The starting design is a 78-residue minibinder that lays its fourth strand alongside a strand of its target, D-ribitol-5-phosphate phosphatase from Alistipes communis.

Target sequence: MIKNLVFDFGGIIADFEFSRALAAFERVGLKNPAEYLDSYHQRGFFRELESGRIGADEFVRRLGECAGREVSYAEAREAWLGFFLLPVSLERLACLEELRRDYRLYVLSNTNPFVMDWARSSEFSPAGKPLDAYFDKLFLSYEMKCMKPDRAIFDRMAAEAPLVPAETLFIDDSAANAAAGAALGYRTFCPRSNSDWREEVRRILGAGV

Starting design: GKHVARLDGKIIEVSLSKDKQGNYAVWIEIFNPKGELLHVYSGPPRKSLDEAFEIEAEDLGMLKEVIDEARAFHRARN

Predicted starting complex, target first:
């Protein structure tokens, strides 16, 4: 029996357009942002940010070095927001509120402080609610200092929620992340990025009756 | 239709959808012996059936043979 739903953020809760982020970082002065950015795999100091090895201030400093100028926190934040096709869907957010009546809801995300500065603010939803308002707890790579698909992040989430993998549906558009969850005993749903998962999640949750 | 395989006590169902643009997408559902749905994969839309079945082995732990059999099943119907 499913008791918990764990959602990835990008491509599941908030739709993204990767080329927009590349353009945004190029405008900041980063000559070849594709060397650092991939839809699912960050590299260099971008990966260090995602894993929590460096913080926002150090990221901005290194970005400025690459751009040959001082870069502000606000400029870096705006560039990171370039990933997302805003606004976030009210229908998805309403679905989360409905699901939360019967399930505990969590986020498990490889992410960074700039994205979460926005997502945890009143600017996140058209209803003026932060991401936190829709979930019982957020599990964020840079805070936990480990990332999907590593076993450590899943084990820590299971302990800290707490939750049982066999009673948990893990929803992630990365096939590698979904496979890692499946290997650890989670039930999984790996939809296409940016797809409307609502009907399929309800079907999966009803399939046991 | 669905292609159905049995592997290690699990039931694996592989279906193919086609969108309005003519793109193909593979759906894979894996059930335990009790019939409980464990895993669902919804593949990205691809321009050809063969491209839609290009699924990496590490994804969902599925054997290449099951994928190849599902491809052949759906190729015969399309």

All structures and outcomes here are computed predictions, and none has been confirmed by experiment.

Binder residues Leu38, Val40 and Ser42 pair with the target strand through backbone hydrogen bonds to Thr188 and Cys190. Side chains fill in around this pairing: the binder's Val40 rests against target Phe189 and Ile204, its Tyr41 against Cys190, and its His39 against Ala182 while hydrogen bonding to Thr188.

The surroundings are more charged. Binder Glu29 and Glu36 form salt bridges with target Arg203 and Arg187, respectively. The binder's Trp27 lies against target Glu200, its Leu37 against Ile204, its Pro45 against Arg192, and its Asp59 against Ala175.

Each variant makes one or more swaps in the parent sequence, meaning the best binder so far.

## Variant 1: Glu29 to Asp

Swapping Glu29 to Asp is predicted to worsen binding. On the binder's third strand, Asp29 keeps the salt bridge to target Arg203 and is no longer near the like charge of target Glu200. That sounds favorable, so the contacts do not explain the loss, though the shorter side chain may reach the arginine with poorer geometry. Glu29 stays.

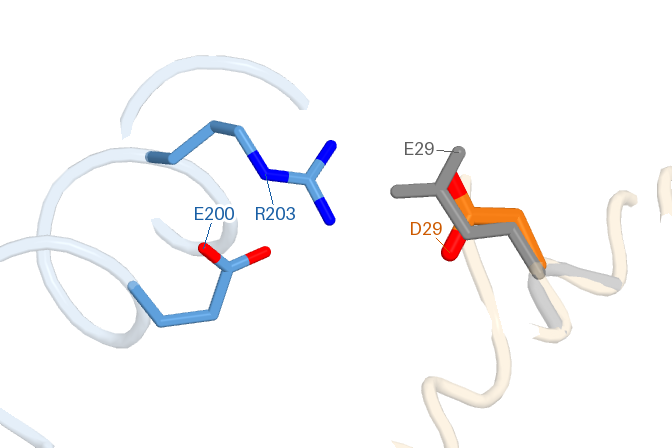
Glu29 to Asp beside target Glu200 and Arg203, with the old side chain in gray, the new one in orange and target residues in blue. These views use one predicted model apiece and draw its polar contacts as dashes; a bond that most other predictions lack is treated as absent in the text.

## Variant 2: Leu38 to Asp and Asp59 to Phe

With Leu38 to Asp and Asp59 to Phe, modelled binding strength is far lower than for the parent sequence. In the parent, Leu38 pairs with target Thr188, and Asp59, on the binder's first helix, touches target Ala175. The variant cannot be placed reliably, so its contacts are unknown. Aspartate is a poor strand former and phenylalanine adds considerable bulk, so either could be responsible. Both are dropped.

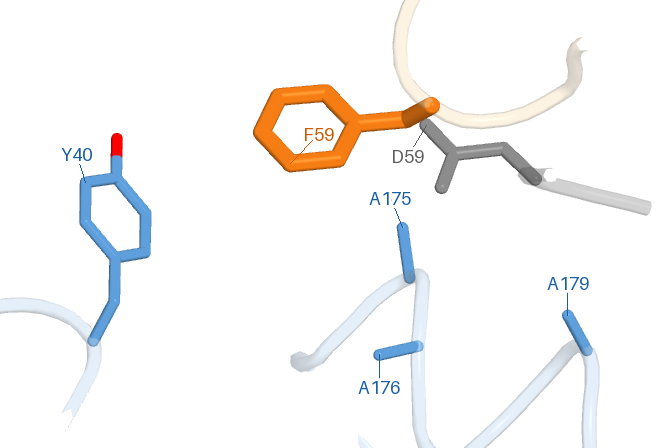
Asp59 to Phe, with target Tyr40, Ala175, Ala176 and Ala179.

## Variant 3: Ser42 to Tyr

In the Ser42 to Tyr variant, predicted recognition of the target is far poorer. Ser42 sits at one end of the strand pairing, bonded through its backbone to target Cys190, whereas the variant has no dependable docked arrangement. A large, rigid ring may be hard to accommodate here. Serine is retained.

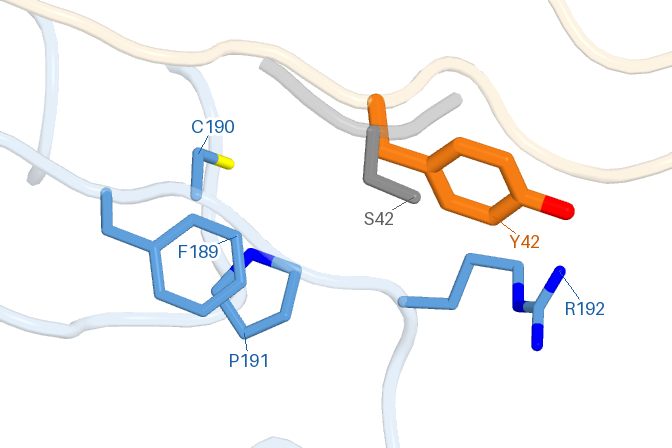
Ser42 to Tyr, laid onto the parent's pose, with target Phe189, Cys190, Pro191 and Arg192.

## Variant 4: Pro44 to Glu

On swapping Pro44 to Glu, computed binding goes up. The loop proline only grazes target Arg192, while glutamate settles against it. A longer, flexible acidic side chain plausibly suits this arginine, although no salt bridge appears. The gain comes despite binder Leu37 losing contact with target Ile204. Glu44 enters the parent sequence.

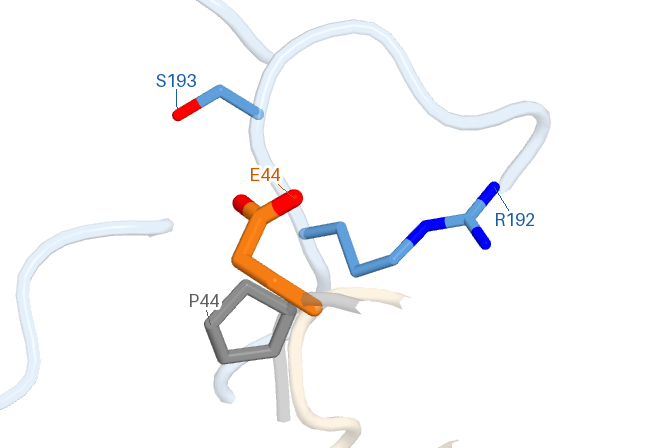
Pro44 to Glu, with target Arg192 and Ser193.

## Variant 5: Leu38 to Gln and Asp59 to Ser

Leu38 to Gln and Asp59 to Ser together leave the predicted interaction essentially undisturbed. Gln38 keeps the backbone bond to target Thr188, which suggests that the pairing does not need leucine's hydrophobic side chain. Ser59 only brushes target Ala175, and binder Glu36 loses its salt bridge to target Arg187. With no net gain, neither swap is kept.

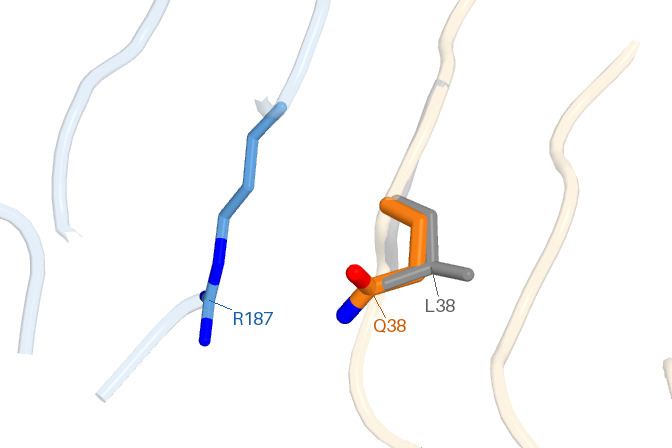
Leu38 to Gln, with target Arg187.

## Variant 6: Trp27 to Lys and Asp59 to Glu

Better binding is predicted for Trp27 to Lys combined with Asp59 to Glu. Where tryptophan simply rests against target Glu200, lysine forms a salt bridge, although it also approaches the positive target Arg203. Glu59 touches target Ala175 as aspartate does. The new charge pair is a plausible explanation, but the two contributions cannot be separated. Both swaps are carried forward.

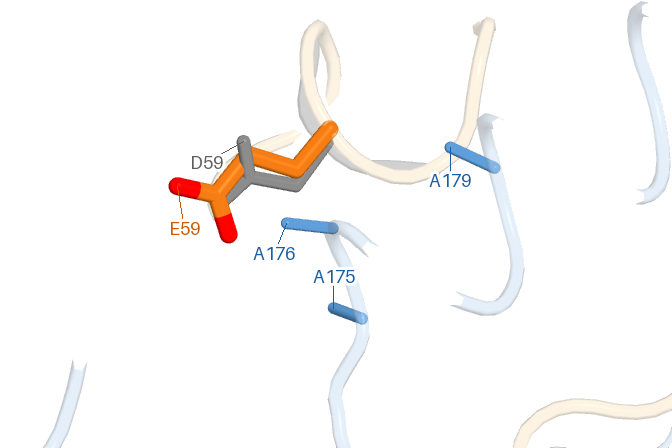
Asp59 to Glu, with target Ala175, Ala176 and Ala179.

## Variant 7: Pro45 to Asp

Computed binding strength for Pro45 to Asp is about level with the parent sequence. Aspartate replaces proline's packing against target Arg192 with a salt bridge, and binder Ser42 gains contact with target Pro191. Surface charge pairs often barely repay the cost of shedding water, which may be the case here. Pro45 stays.

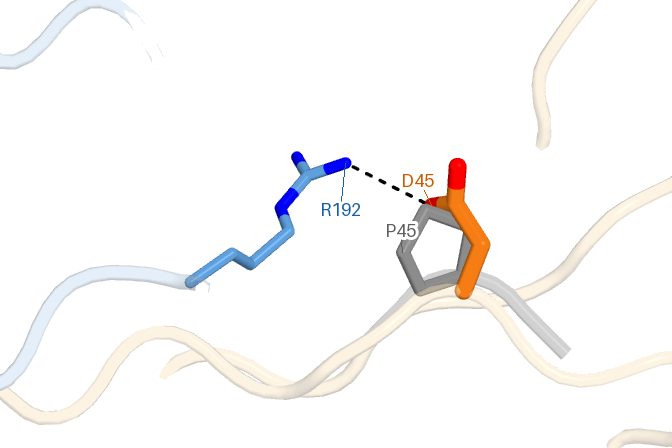
Pro45 to Asp, with target Arg192.

## Variant 8: Gly43 to Gln

In the Gly43 to Gln variant, modelled recognition of the target is about the same. Both residues make only glancing contact with target Arg192 from this loop position. Elsewhere, binder Glu59 gains contact with target Ala179, while binder Leu60 loses the contact it has with target Ala175 in the parent. The swap is not adopted.

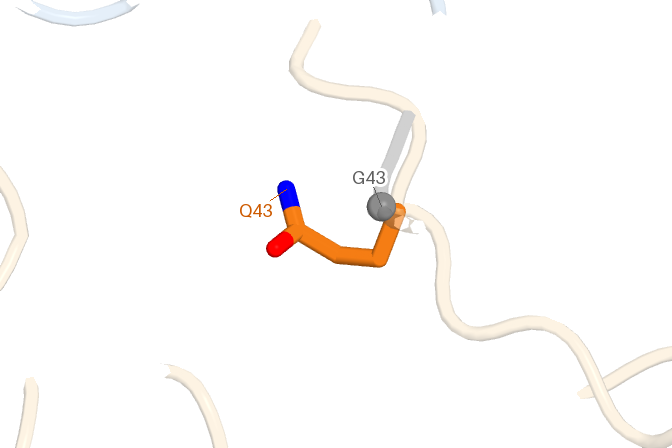
Gly43 to Gln, with no target residue close enough to be drawn.

## Variant 9: Gly61 to Pro

With Gly61 to Pro, predicted binding goes up. Neither residue makes a lasting contact with the target, so the effect appears indirect. In another binder loop, the Gly43 backbone gains a hydrogen bond to target Arg192, and Glu44 gains one to the backbone of target Ser193. Proline restricts backbone motion and may help the binder hold a favorable shape. Pro61 joins the parent sequence.

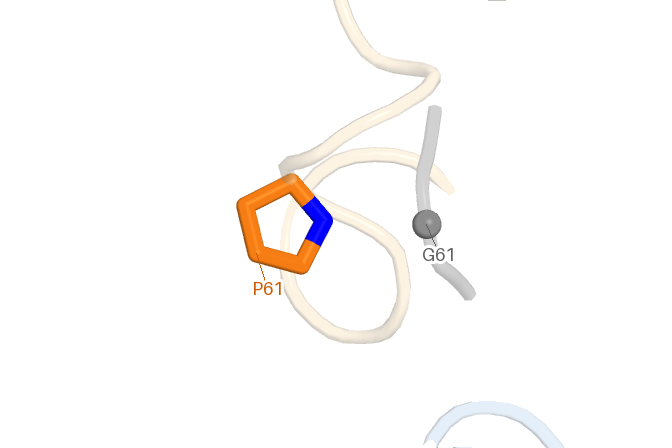
Gly61 to Pro, with the old binder laid onto the new pose and no target residue near enough to be drawn.

## Variant 10: Lys27 to Arg and Gly43 to Glu

Together, Lys27 to Arg and Gly43 to Glu undermine the modelled interaction. Like lysine, Arg27 bridges to target Glu200 and lies near target Arg203. Glu43 keeps the backbone bond to target Arg192, but neighboring Glu44 loses its bond to target Ser193. Adjacent glutamates may unsettle the loop, though a cost from arginine cannot be excluded. The parent sequence is unchanged.

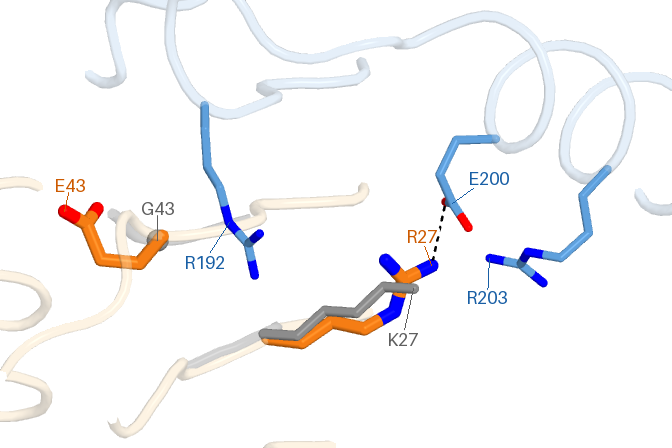
Lys27 to Arg and Gly43 to Glu, with target Arg192, Glu200 and Arg203.

## Variant 11: Tyr41 to Trp and Gly43 to Tyr

Worse binding is expected from Tyr41 to Trp with Gly43 to Tyr. Trp41 keeps the contact with target Cys190 and adds a hydrogen bond to target Thr188, while binder Leu37 and Glu59 gain contacts with target Ile204 and Ala176, respectively. However, Tyr43 loses the backbone bond to target Arg192, Glu44 loses its bond to target Ser193, and Leu60 leaves target Ala175. These losses may outweigh the gains, but neither swap can be blamed alone. Both are set aside.

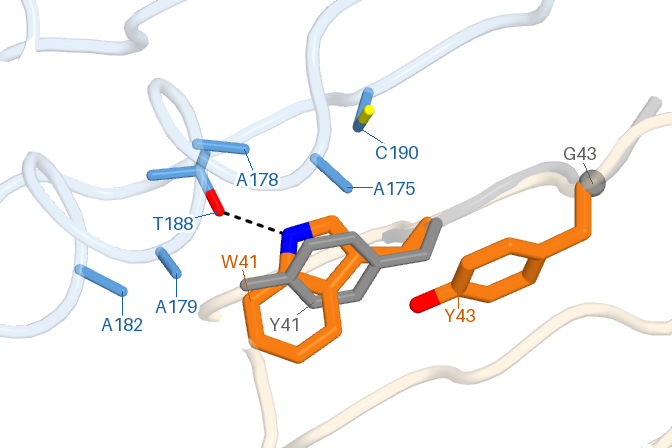
Tyr41 to Trp and Gly43 to Tyr, with target Ala175, Ala178, Ala179, Ala182, Thr188 and Cys190.

## Variant 12: Glu59 to Gln

Predicted binding strength for Glu59 to Gln roughly matches that of the parent sequence. Both side chains lie against target Ala175. Alanine offers no charge to pair with, so the negative charge at this helix position seems dispensable. Glu59 remains.

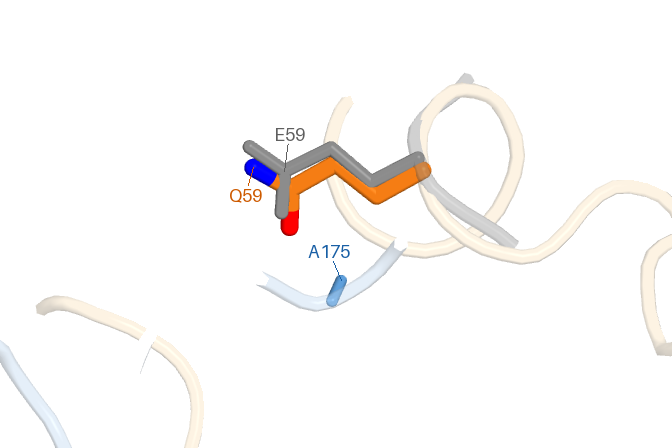
Glu59 to Gln, with target Ala175.

## Variant 13: Glu36 to Gln

In the Glu36 to Gln variant, computed recognition of the target is intact. The salt bridge from this loop to target Arg187 fades to a marginal contact, while the backbone of binder Leu37 gains a hydrogen bond to the same arginine. Either the new bond compensates or the bridge is worth little. The parent sequence keeps Glu36.

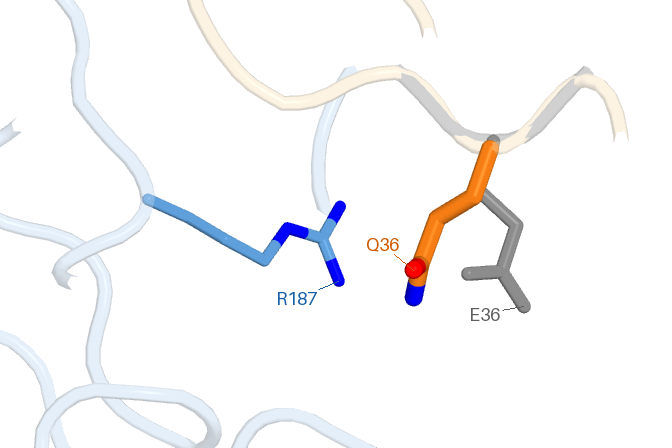
Glu36 to Gln, with target Arg187.

## Variant 14: Leu60 to Met

On swapping Leu60 to Met, modelled binding goes down. Leucine, in the loop after the binder's first helix, rests on target Ala175, whereas methionine finds no stable contact. Both are hydrophobic, so leucine's branched, less flexible shape may be what matters. Leu60 is retained.

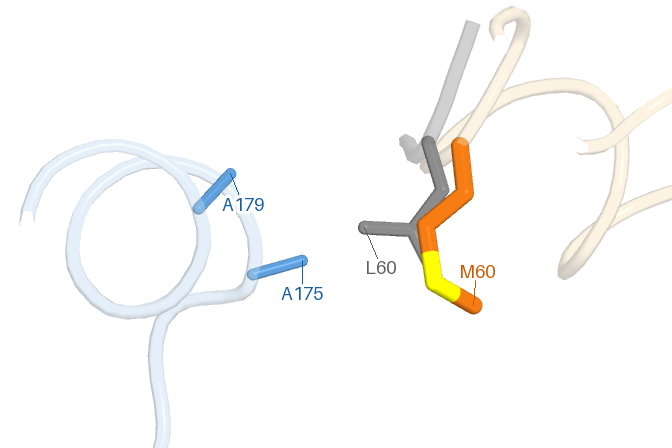
Leu60 to Met, with target Ala175 and Ala179.

## Variant 15: Ser42 to Gln

Ser42 to Gln leaves the predicted interaction largely undisturbed. Glutamine preserves the backbone bond to target Cys190 and adds contact with target Arg192. The position thus accepts a larger residue, suggesting that tyrosine's difficulty lies in its broad, rigid ring. Ser42 stays.

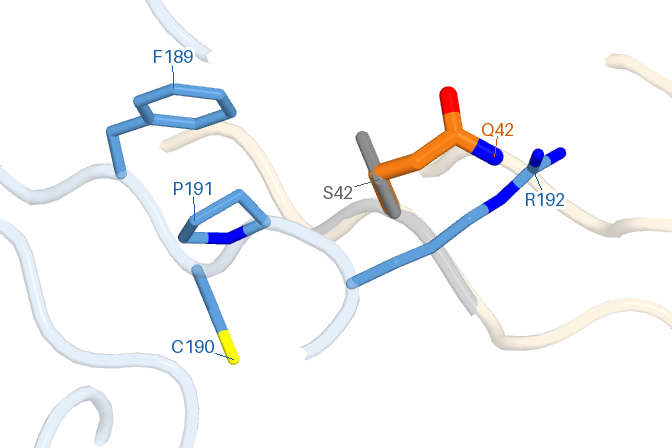
Ser42 to Gln, with target Phe189, Cys190, Pro191 and Arg192.

## What the target favors

The best design is variant 9, which carries Trp27 to Lys, Pro44 to Glu, Asp59 to Glu and Gly61 to Pro. It is predicted to bind far better than the start, with a confidently modelled interface.

Final design: GKHVARLDGKIIEVSLSKDKQGNYAVKIEIFNPKGELLHVYSGEPRKSLDEAFEIEAEELPMLKEVIDEARAFHRARN

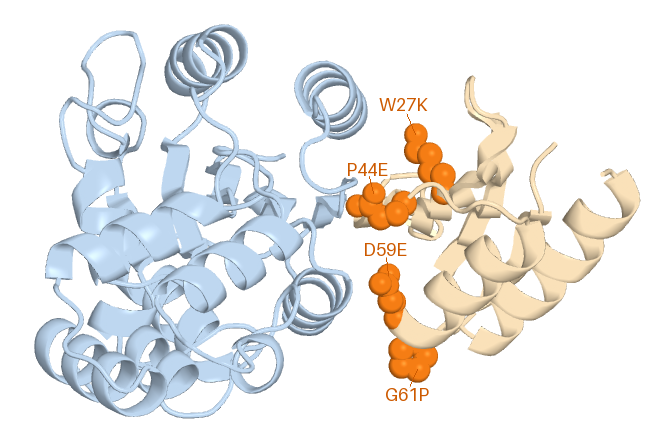
The final complex, with the target in pale blue, the binder in pale orange and side chains that differ from the start as orange spheres.

The predictions favor a binder whose residues 38 to 42 pair with target Thr188 and Cys190, with His39, Val40 and Tyr41 packing alongside, although those three are never varied alone. Leucine or glutamine serves at position 38, and serine or glutamine at 42.

Beyond the strand, they favor binder Gly43 and Glu44 against target Arg192 and Ser193, a branched Leu60 on target Ala175, and proline at 61. Facing target Glu200 and Arg203, they favor the complementary charges of binder Lys27 and Glu29, though lysine's gain is seen only together with Glu59. Acidic charge appears optional at binder positions 36, 45 and 59.

The predictions disfavor aspartate at binder position 29, tyrosine at 42, methionine at 60, and Asp38 combined with Phe59. Replacing Gly43 calls for caution: glutamine is neutral before the loop's hydrogen bonds form, but both later double swaps involving this position lose the bond to target Ser193 and are predicted to bind worse.